Side-chain replacements in an antibody against a Hyphomonadaceae histidine kinase

How can an antibody grip a surface where small, greasy side chains lie among charges of both signs? Covering the greasy part is useful, but burying a charge without a partner is costly. That was the problem posed by this site on a histidine kinase from a Hyphomonadaceae bacterium.

Target sequence: MRVIDVLQGKQASLITIFADRPLAEAIALMSAHQVGSVVATDLAGKPIGIITEPDIVSVVAAGGAASLSQRLCAAMRAPAPTCDPDDSVAHALALMTRSRVRYLLAARDGRTFGLVSIGDLVKARLESAELESRVLRDMARGAVLARA

Starting antibody Fv: VH: QVQLQQSDAELVKPGASVKISCKASGYTPGRNNIHWAKQKPEQGLEWIGYINLDDGETKYNEKFKGKATLTADKSSSTAYMQLNSLTSEDSAVYFCKRKNVDHWGQGTTLTVSS VL: DIQMTQSPASLSVSVGETVTITCRASENILYALAWYQQKQGKSPQLLVYAAYILEDGVPSRFSGSGSGTQYSLKINSLQSEDFGSYYCQHFLGGPNTFGGGTRLEIK

The structures and binding effects here all came from computation, with no experiment behind them. Numbering runs sequentially along each chain rather than by an antibody convention. Each mutant was built on, and compared with, the baseline, the best design up to that point.

1. We begin with light-chain p.Tyr52Arg, in CDR-L2. The starting antibody could not be placed reliably, so the tyrosine had no contacts to describe. The mutant was predicted to bind far more tightly and became the baseline. Its arginine lay against target Arg21 and Glu25, forming a salt bridge with the glutamate. That pairing probably helped anchor the antibody despite the like charge of Arg21.

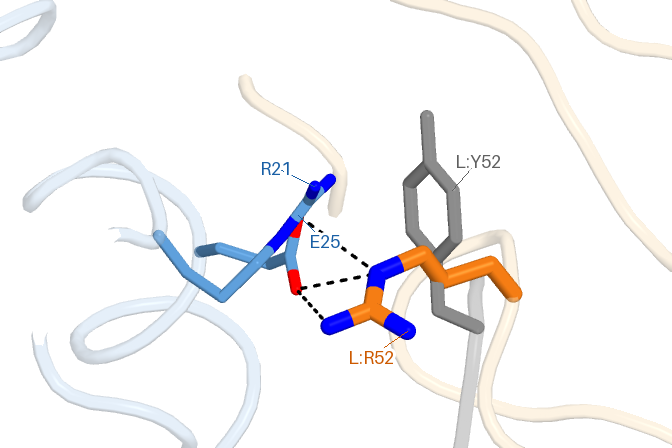
Light-chain p.Tyr52Arg near target Arg21 and Glu25, with the old side chain gray, the new one orange and target residues blue. Each close-up shows one of several predicted models, with close polar atoms joined by dashes; the discussion ignores those that don't recur across predictions.

2. Heavy-chain p.Pro29Arg replaced a CDR-H1 proline that rested on target Ala12. Predicted affinity was essentially unchanged, and the baseline stayed. The arginine hydrogen-bonded to target Ser13, including its backbone, and leaned on Ile15 and Val35. Perhaps those gains only repaid the cost of immobilizing a flexible side chain.

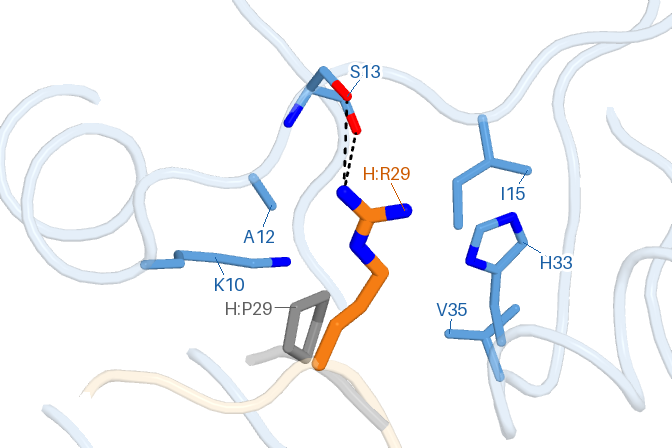
Heavy-chain p.Pro29Arg with target Ala12, Ser13, Ile15 and Val35.

3. What about the opposite charge? Light-chain p.Arg52Asp replaced the arginine paired with target Glu25. The prediction was roughly a tie, so arginine was kept. Aspartate formed a salt bridge with target Arg21 while sitting near the like charge of Glu25. Apparently either sign could find a partner here, at the price of an unfriendly neighbor.

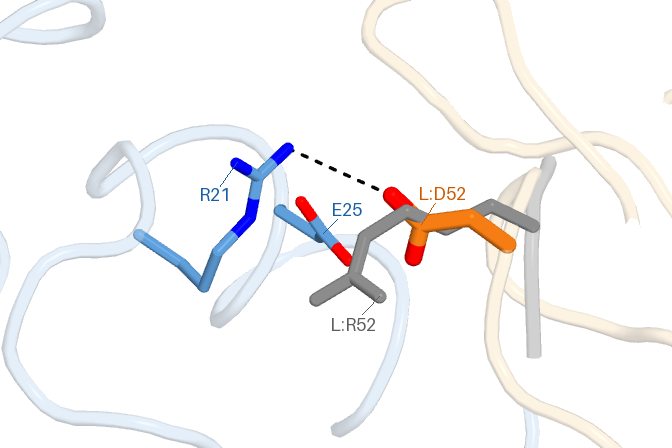
Light-chain p.Arg52Asp with target Arg21 and Glu25.

4. Next door, light-chain p.Ile53Tyr changed a residue that touched target Leu29. This mutant outperformed the baseline in silico and took its place. Tyrosine kept the Leu29 contact, reached target Glu25 and hydrogen-bonded to it, while light-chain Ala50 also settled against Leu29. A ring tipped with a hydroxyl seemed well suited to this boundary between greasy and charged surface.

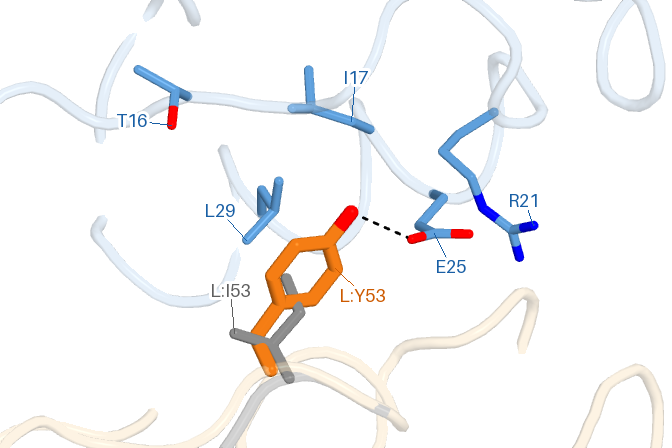
Light-chain p.Ile53Tyr with target Glu25 and Leu29.

5. Heavy-chain p.Pro29Arg + p.Asp102Phe came with light-chain p.Phe91Tyr. The proline touched target Ala12, the CDR-H3 aspartate had no stable partner, and the CDR-L3 phenylalanine covered target Ala28, Ser31 and Ala32. Predicted affinity was higher, and all three replacements entered the baseline. Heavy-chain Phe102 now covered target Ala32 and His33, and light-chain Tyr91 added a hydrogen bond to the Ala28 backbone. Heavy-chain Arg29 merely sat near the like charge of target Lys10. The aromatics offered the likelier explanation, though neither was tested alone.

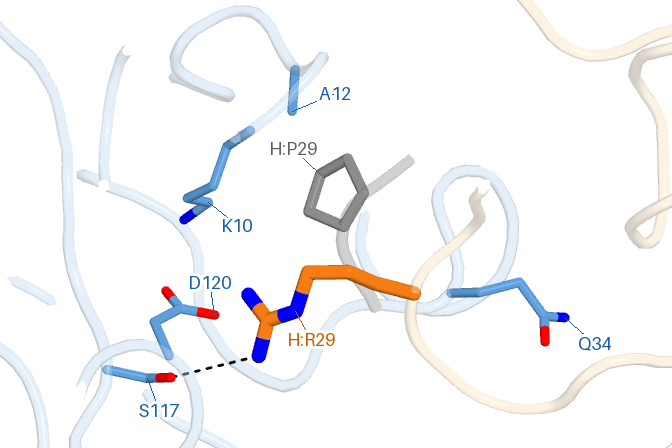
Heavy-chain p.Pro29Arg with target Lys10 and Ala12.

6. Heavy-chain p.Arg31Lys was combined with light-chain p.Ala32Leu + p.Asn96Gln. The arginine grazed target Gln34, the alanine grazed target Ala28, and the asparagine had no lasting contact. The combination was predicted to diminish binding and was dropped. Lysine made a backbone hydrogen bond to Gln34, and glutamine found no partner. Leucine pressed onto Ala28 while light-chain Tyr91 lost its packing there, which suggested crowding.

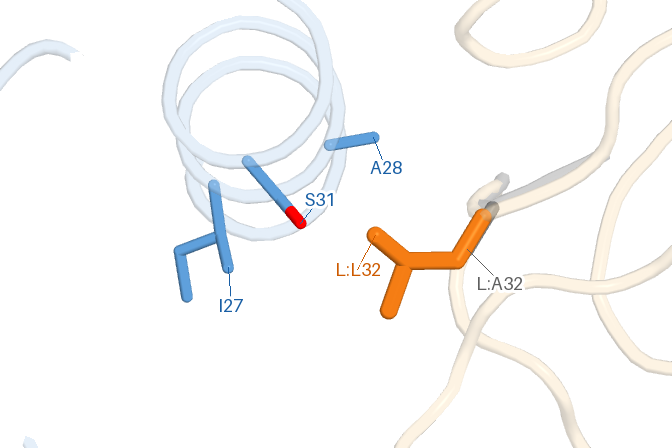
Light-chain p.Ala32Leu with target Ile27, Ala28 and Ser31.

7. Heavy-chain p.Arg31Lys next accompanied light-chain p.Leu30Asp + p.Ala32Leu. The old residues, respectively, brushed target Gln34, rested on Ala24 and brushed Ala28. This mutant came out far behind in the prediction. Lysine held no steady contact, and the new leucine again met Ala28 as light-chain Tyr91 lost it. Aspartate still reached Ala24, but a methyl group offers a charge nothing, which may have added to the penalty.

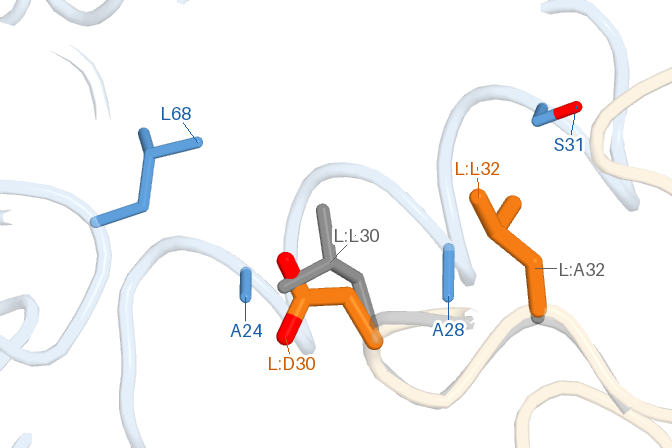
Light-chain p.Leu30Asp + p.Ala32Leu with target Ala24 and Ala28.

8. Heavy-chain p.Tyr27Lys joined light-chain p.Leu30Met + p.Tyr31Arg. The heavy-chain tyrosine just reached target Lys123; in CDR-L1, the leucine touched target Ala24 and the tyrosine spanned Pro22, Ala24 and Glu25. Predicted affinity was much lower, so the baseline held. Lysine only skimmed target Gly9, Lys10 and Gln11. Methionine shifted to target Leu68, arginine kept just Pro22 and Glu25, and light-chain Tyr91 lost its packing against Ala28. Uncovering the target's alanines plausibly contributed.

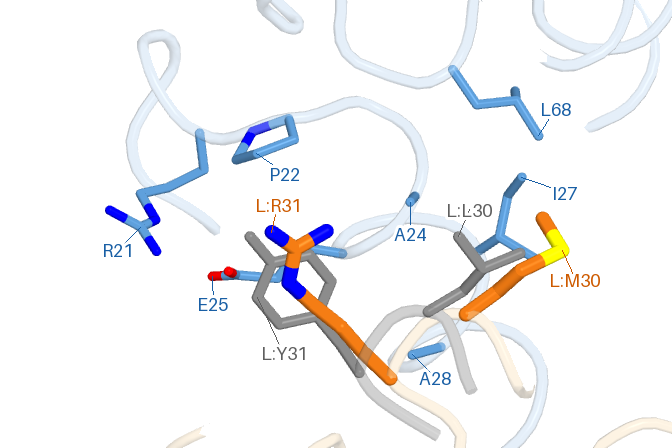
Light-chain p.Tyr31Arg + p.Leu30Met with target Pro22, Ala24, Glu25 and Leu68.

9. Heavy-chain p.Phe102Leu went with light-chain p.Tyr49Glu + p.Tyr53Val. The phenylalanine covered target Ala32 and His33. Framework Tyr49 covered those and Leu29, hydrogen-bonding to His33, while Tyr53 engaged target Glu25 and Leu29. The mutant underperformed badly in silico and was set aside. Leucine retained only His33 and valine only Leu29; glutamate kept the hydrogen bond but lost Ala32. Heavy-chain Asn100 picked up Ala32, yet light-chain Leu30 left Ala24. The smaller side chains probably covered too little of the helix.

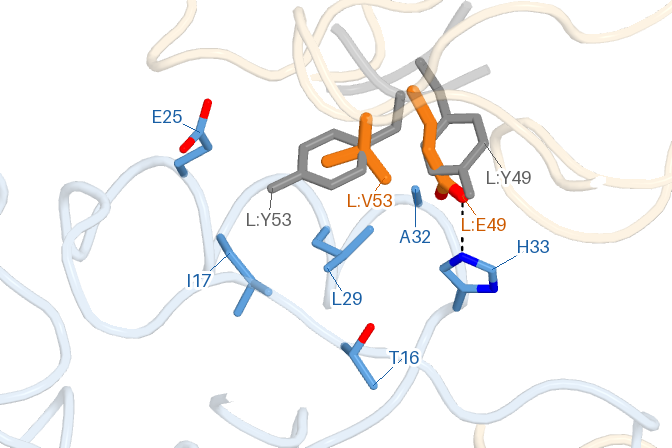
Light-chain p.Tyr49Glu + p.Tyr53Val with target Glu25, Leu29, Ala32 and His33.

10. Light-chain p.Ala32Leu was then tried alone, at the CDR-L1 alanine that lightly met target Ala28. It was predicted to bind far more weakly and was rejected. No dependable placement of the antibody remained. Here was stronger evidence that leucine was too bulky, although the contacts did not explain why mutant 6, which also carried it, suffered less.

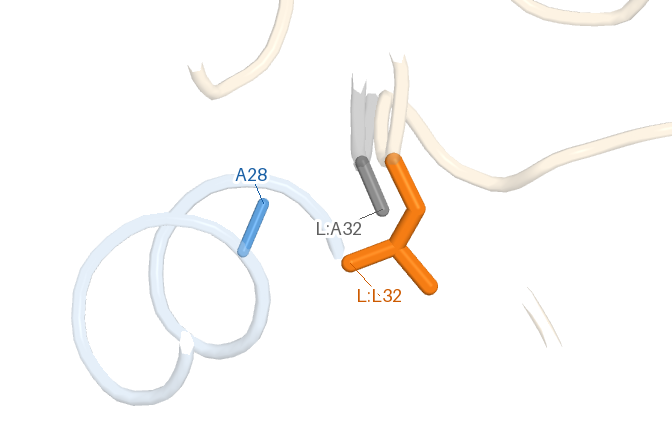
Light-chain p.Ala32Leu with target Ala28.

11. Heavy-chain p.Thr28Ile altered a CDR-H1 threonine with no consistent target contact. The prediction hardly moved, and threonine stayed. Isoleucine found no partner either, so its greasier side chain presumably had nothing to bury itself against.

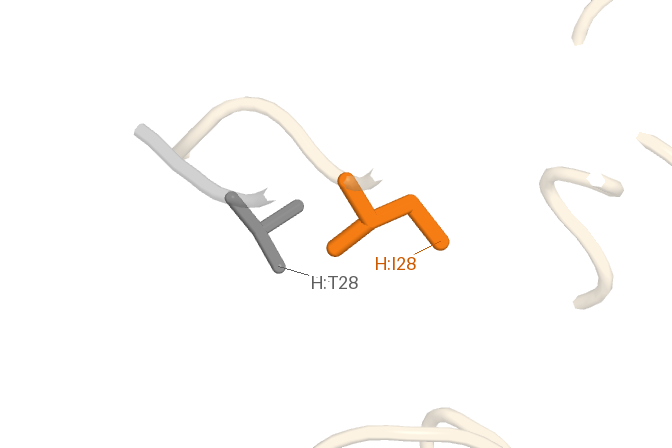
Heavy-chain p.Thr28Ile, with no target residue close enough to be drawn.

12. Heavy-chain p.Arg31Ser shortened the residue that grazed target Gln34. Predicted affinity stayed about level, leaving the baseline in place. Serine made a backbone hydrogen bond to Gln34, as lysine once had. The long, charged side chain seemed dispensable.

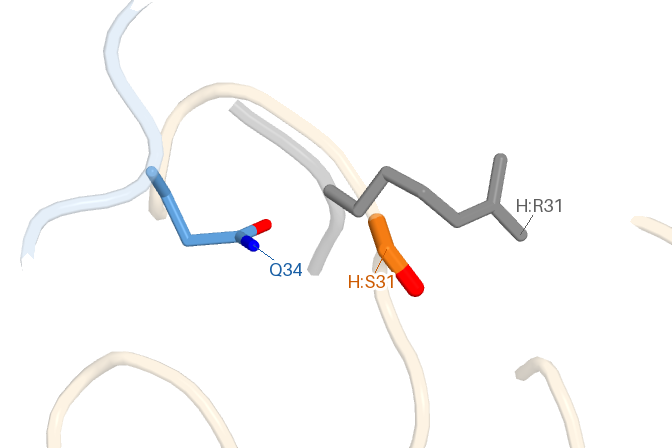
Heavy-chain p.Arg31Ser with target Gln34.

13. Heavy-chain p.Arg29Ser was paired with light-chain p.Arg52Ser + p.Tyr53Ile. The heavy-chain arginine lay near target Lys10; both light-chain residues engaged target Glu25, and the tyrosine also touched Leu29. The mutant came out behind in the prediction and was discarded. The serines made only glancing contacts, and isoleucine kept just Leu29. Heavy-chain Tyr27 gained target Lys123, but light-chain Leu30, Tyr31 and Tyr49 lost packing against Ala24, Pro22 and His33, respectively. Releasing Glu25 may have loosened the wider interface.

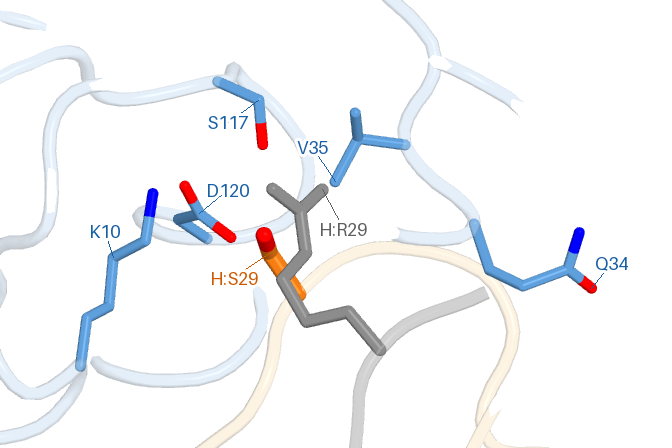
Heavy-chain p.Arg29Ser with target Lys10, Gln34, Val35 and Asp120.

14. Heavy-chain p.Arg29Ser + p.Phe102Asp accompanied light-chain p.Tyr53Ile. Beforehand, the arginine neighbored target Lys10, the phenylalanine covered Ala32 and His33, and the tyrosine bridged Glu25 and Leu29. Binding was predicted to be weaker, and the baseline remained. Serine skimmed target His33, Gln34 and Val35, aspartate had no stable partner, and isoleucine held only Leu29. Removing a charge repulsion apparently could not make up for losing both rings.

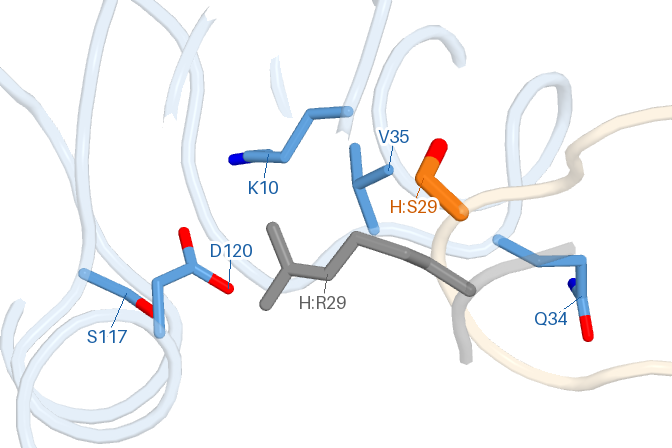
Heavy-chain p.Arg29Ser with target Lys10, Gln34 and Val35.

15. Light-chain p.Asn96Gln lengthened a CDR-L3 amide that had no lasting hold on the target. It performed about as well as the baseline in silico and was not adopted. Glutamine made no steady contact either, so it was probably a bystander in mutant 6.

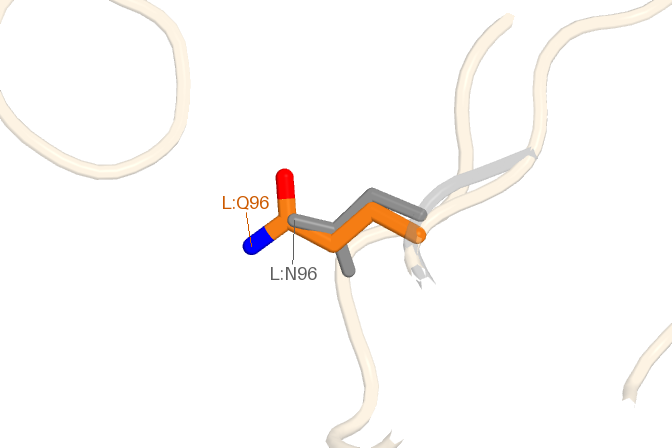
Light-chain p.Asn96Gln, with no target residue near enough to show.

16. Heavy-chain p.Gly30Ser came with light-chain p.Leu30Gln + p.Tyr53Phe. The glycine brushed target Gln34, the leucine rested on Ala24, and the tyrosine touched Leu29 and hydrogen-bonded to Glu25. These replacements were predicted to diminish binding sharply and were not kept. Serine settled against Gln34, glutamine still met Ala24, and phenylalanine preserved the packing without the hydrogen bond. The missing hydroxyl, a polar amide against alanine or lost glycine flexibility could each have mattered.

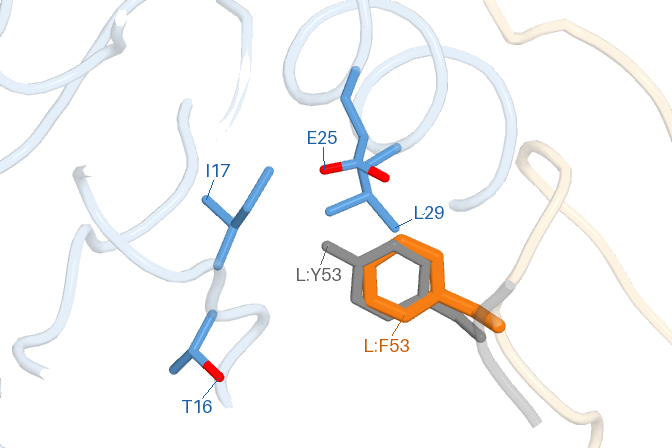
Light-chain p.Tyr53Phe with target Glu25 and Leu29.

The best design overall was mutant 5, carrying heavy-chain p.Pro29Arg + p.Asp102Phe and light-chain p.Tyr52Arg + p.Ile53Tyr + p.Phe91Tyr. It was predicted to bind far more tightly than the start, with moderate confidence in the modelled interface.

Its sequence: VH: QVQLQQSDAELVKPGASVKISCKASGYTRGRNNIHWAKQKPEQGLEWIGYINLDDGETKYNEKFKGKATLTADKSSSTAYMQLNSLTSEDSAVYFCKRKNVFHWGQGTTLTVSS VL: DIQMTQSPASLSVSVGETVTITCRASENILYALAWYQQKQGKSPQLLVYAARYLEDGVPSRFSGSGSGTQYSLKINSLQSEDFGSYYCQHYLGGPNTFGGGTRLEIK

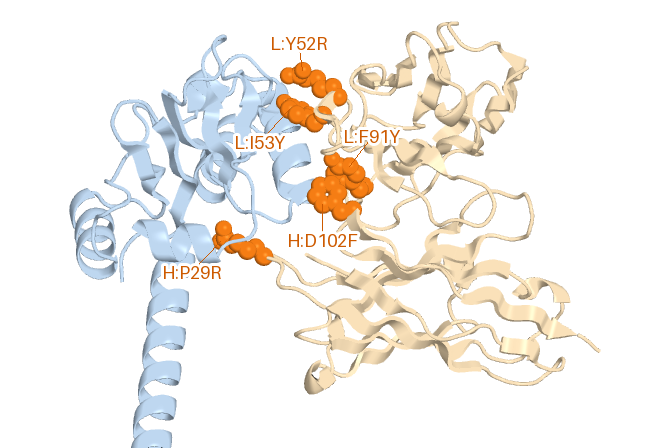
The whole final complex, with the target pale blue, the antibody pale orange and side chains that differ from the start as orange spheres.

So what did this target want? The predictions favored aromatic coverage of the helix from Ala24 to His33, with polar groups placed where they had partners. Beside target Arg21 and Glu25, they favored a charge at light-chain position 52, with arginine and aspartate about equal, and tyrosine at light-chain 53 to span Glu25 and Leu29. Those preferences rested on single replacements.

Evidence from combined replacements also favored light-chain Tyr49 and heavy-chain Phe102 over target Ala32 and His33, light-chain Tyr91 against Ala28, and light-chain Leu30 and Tyr31 around Ala24. Heavy-chain Lys99, Asn100 and Val101 contacted target Gln34, Ser31 and Ala32, respectively, but were never varied. Single replacements at heavy-chain 28, 29 and 31 and light-chain 96 made little difference.

The predictions argued most clearly against bulk at light-chain 32, where alanine fitted and leucine did not. More tentatively, they argued against polar side chains at light-chain 30, stripping away the interface rings, and leaving target Glu25 without a partner.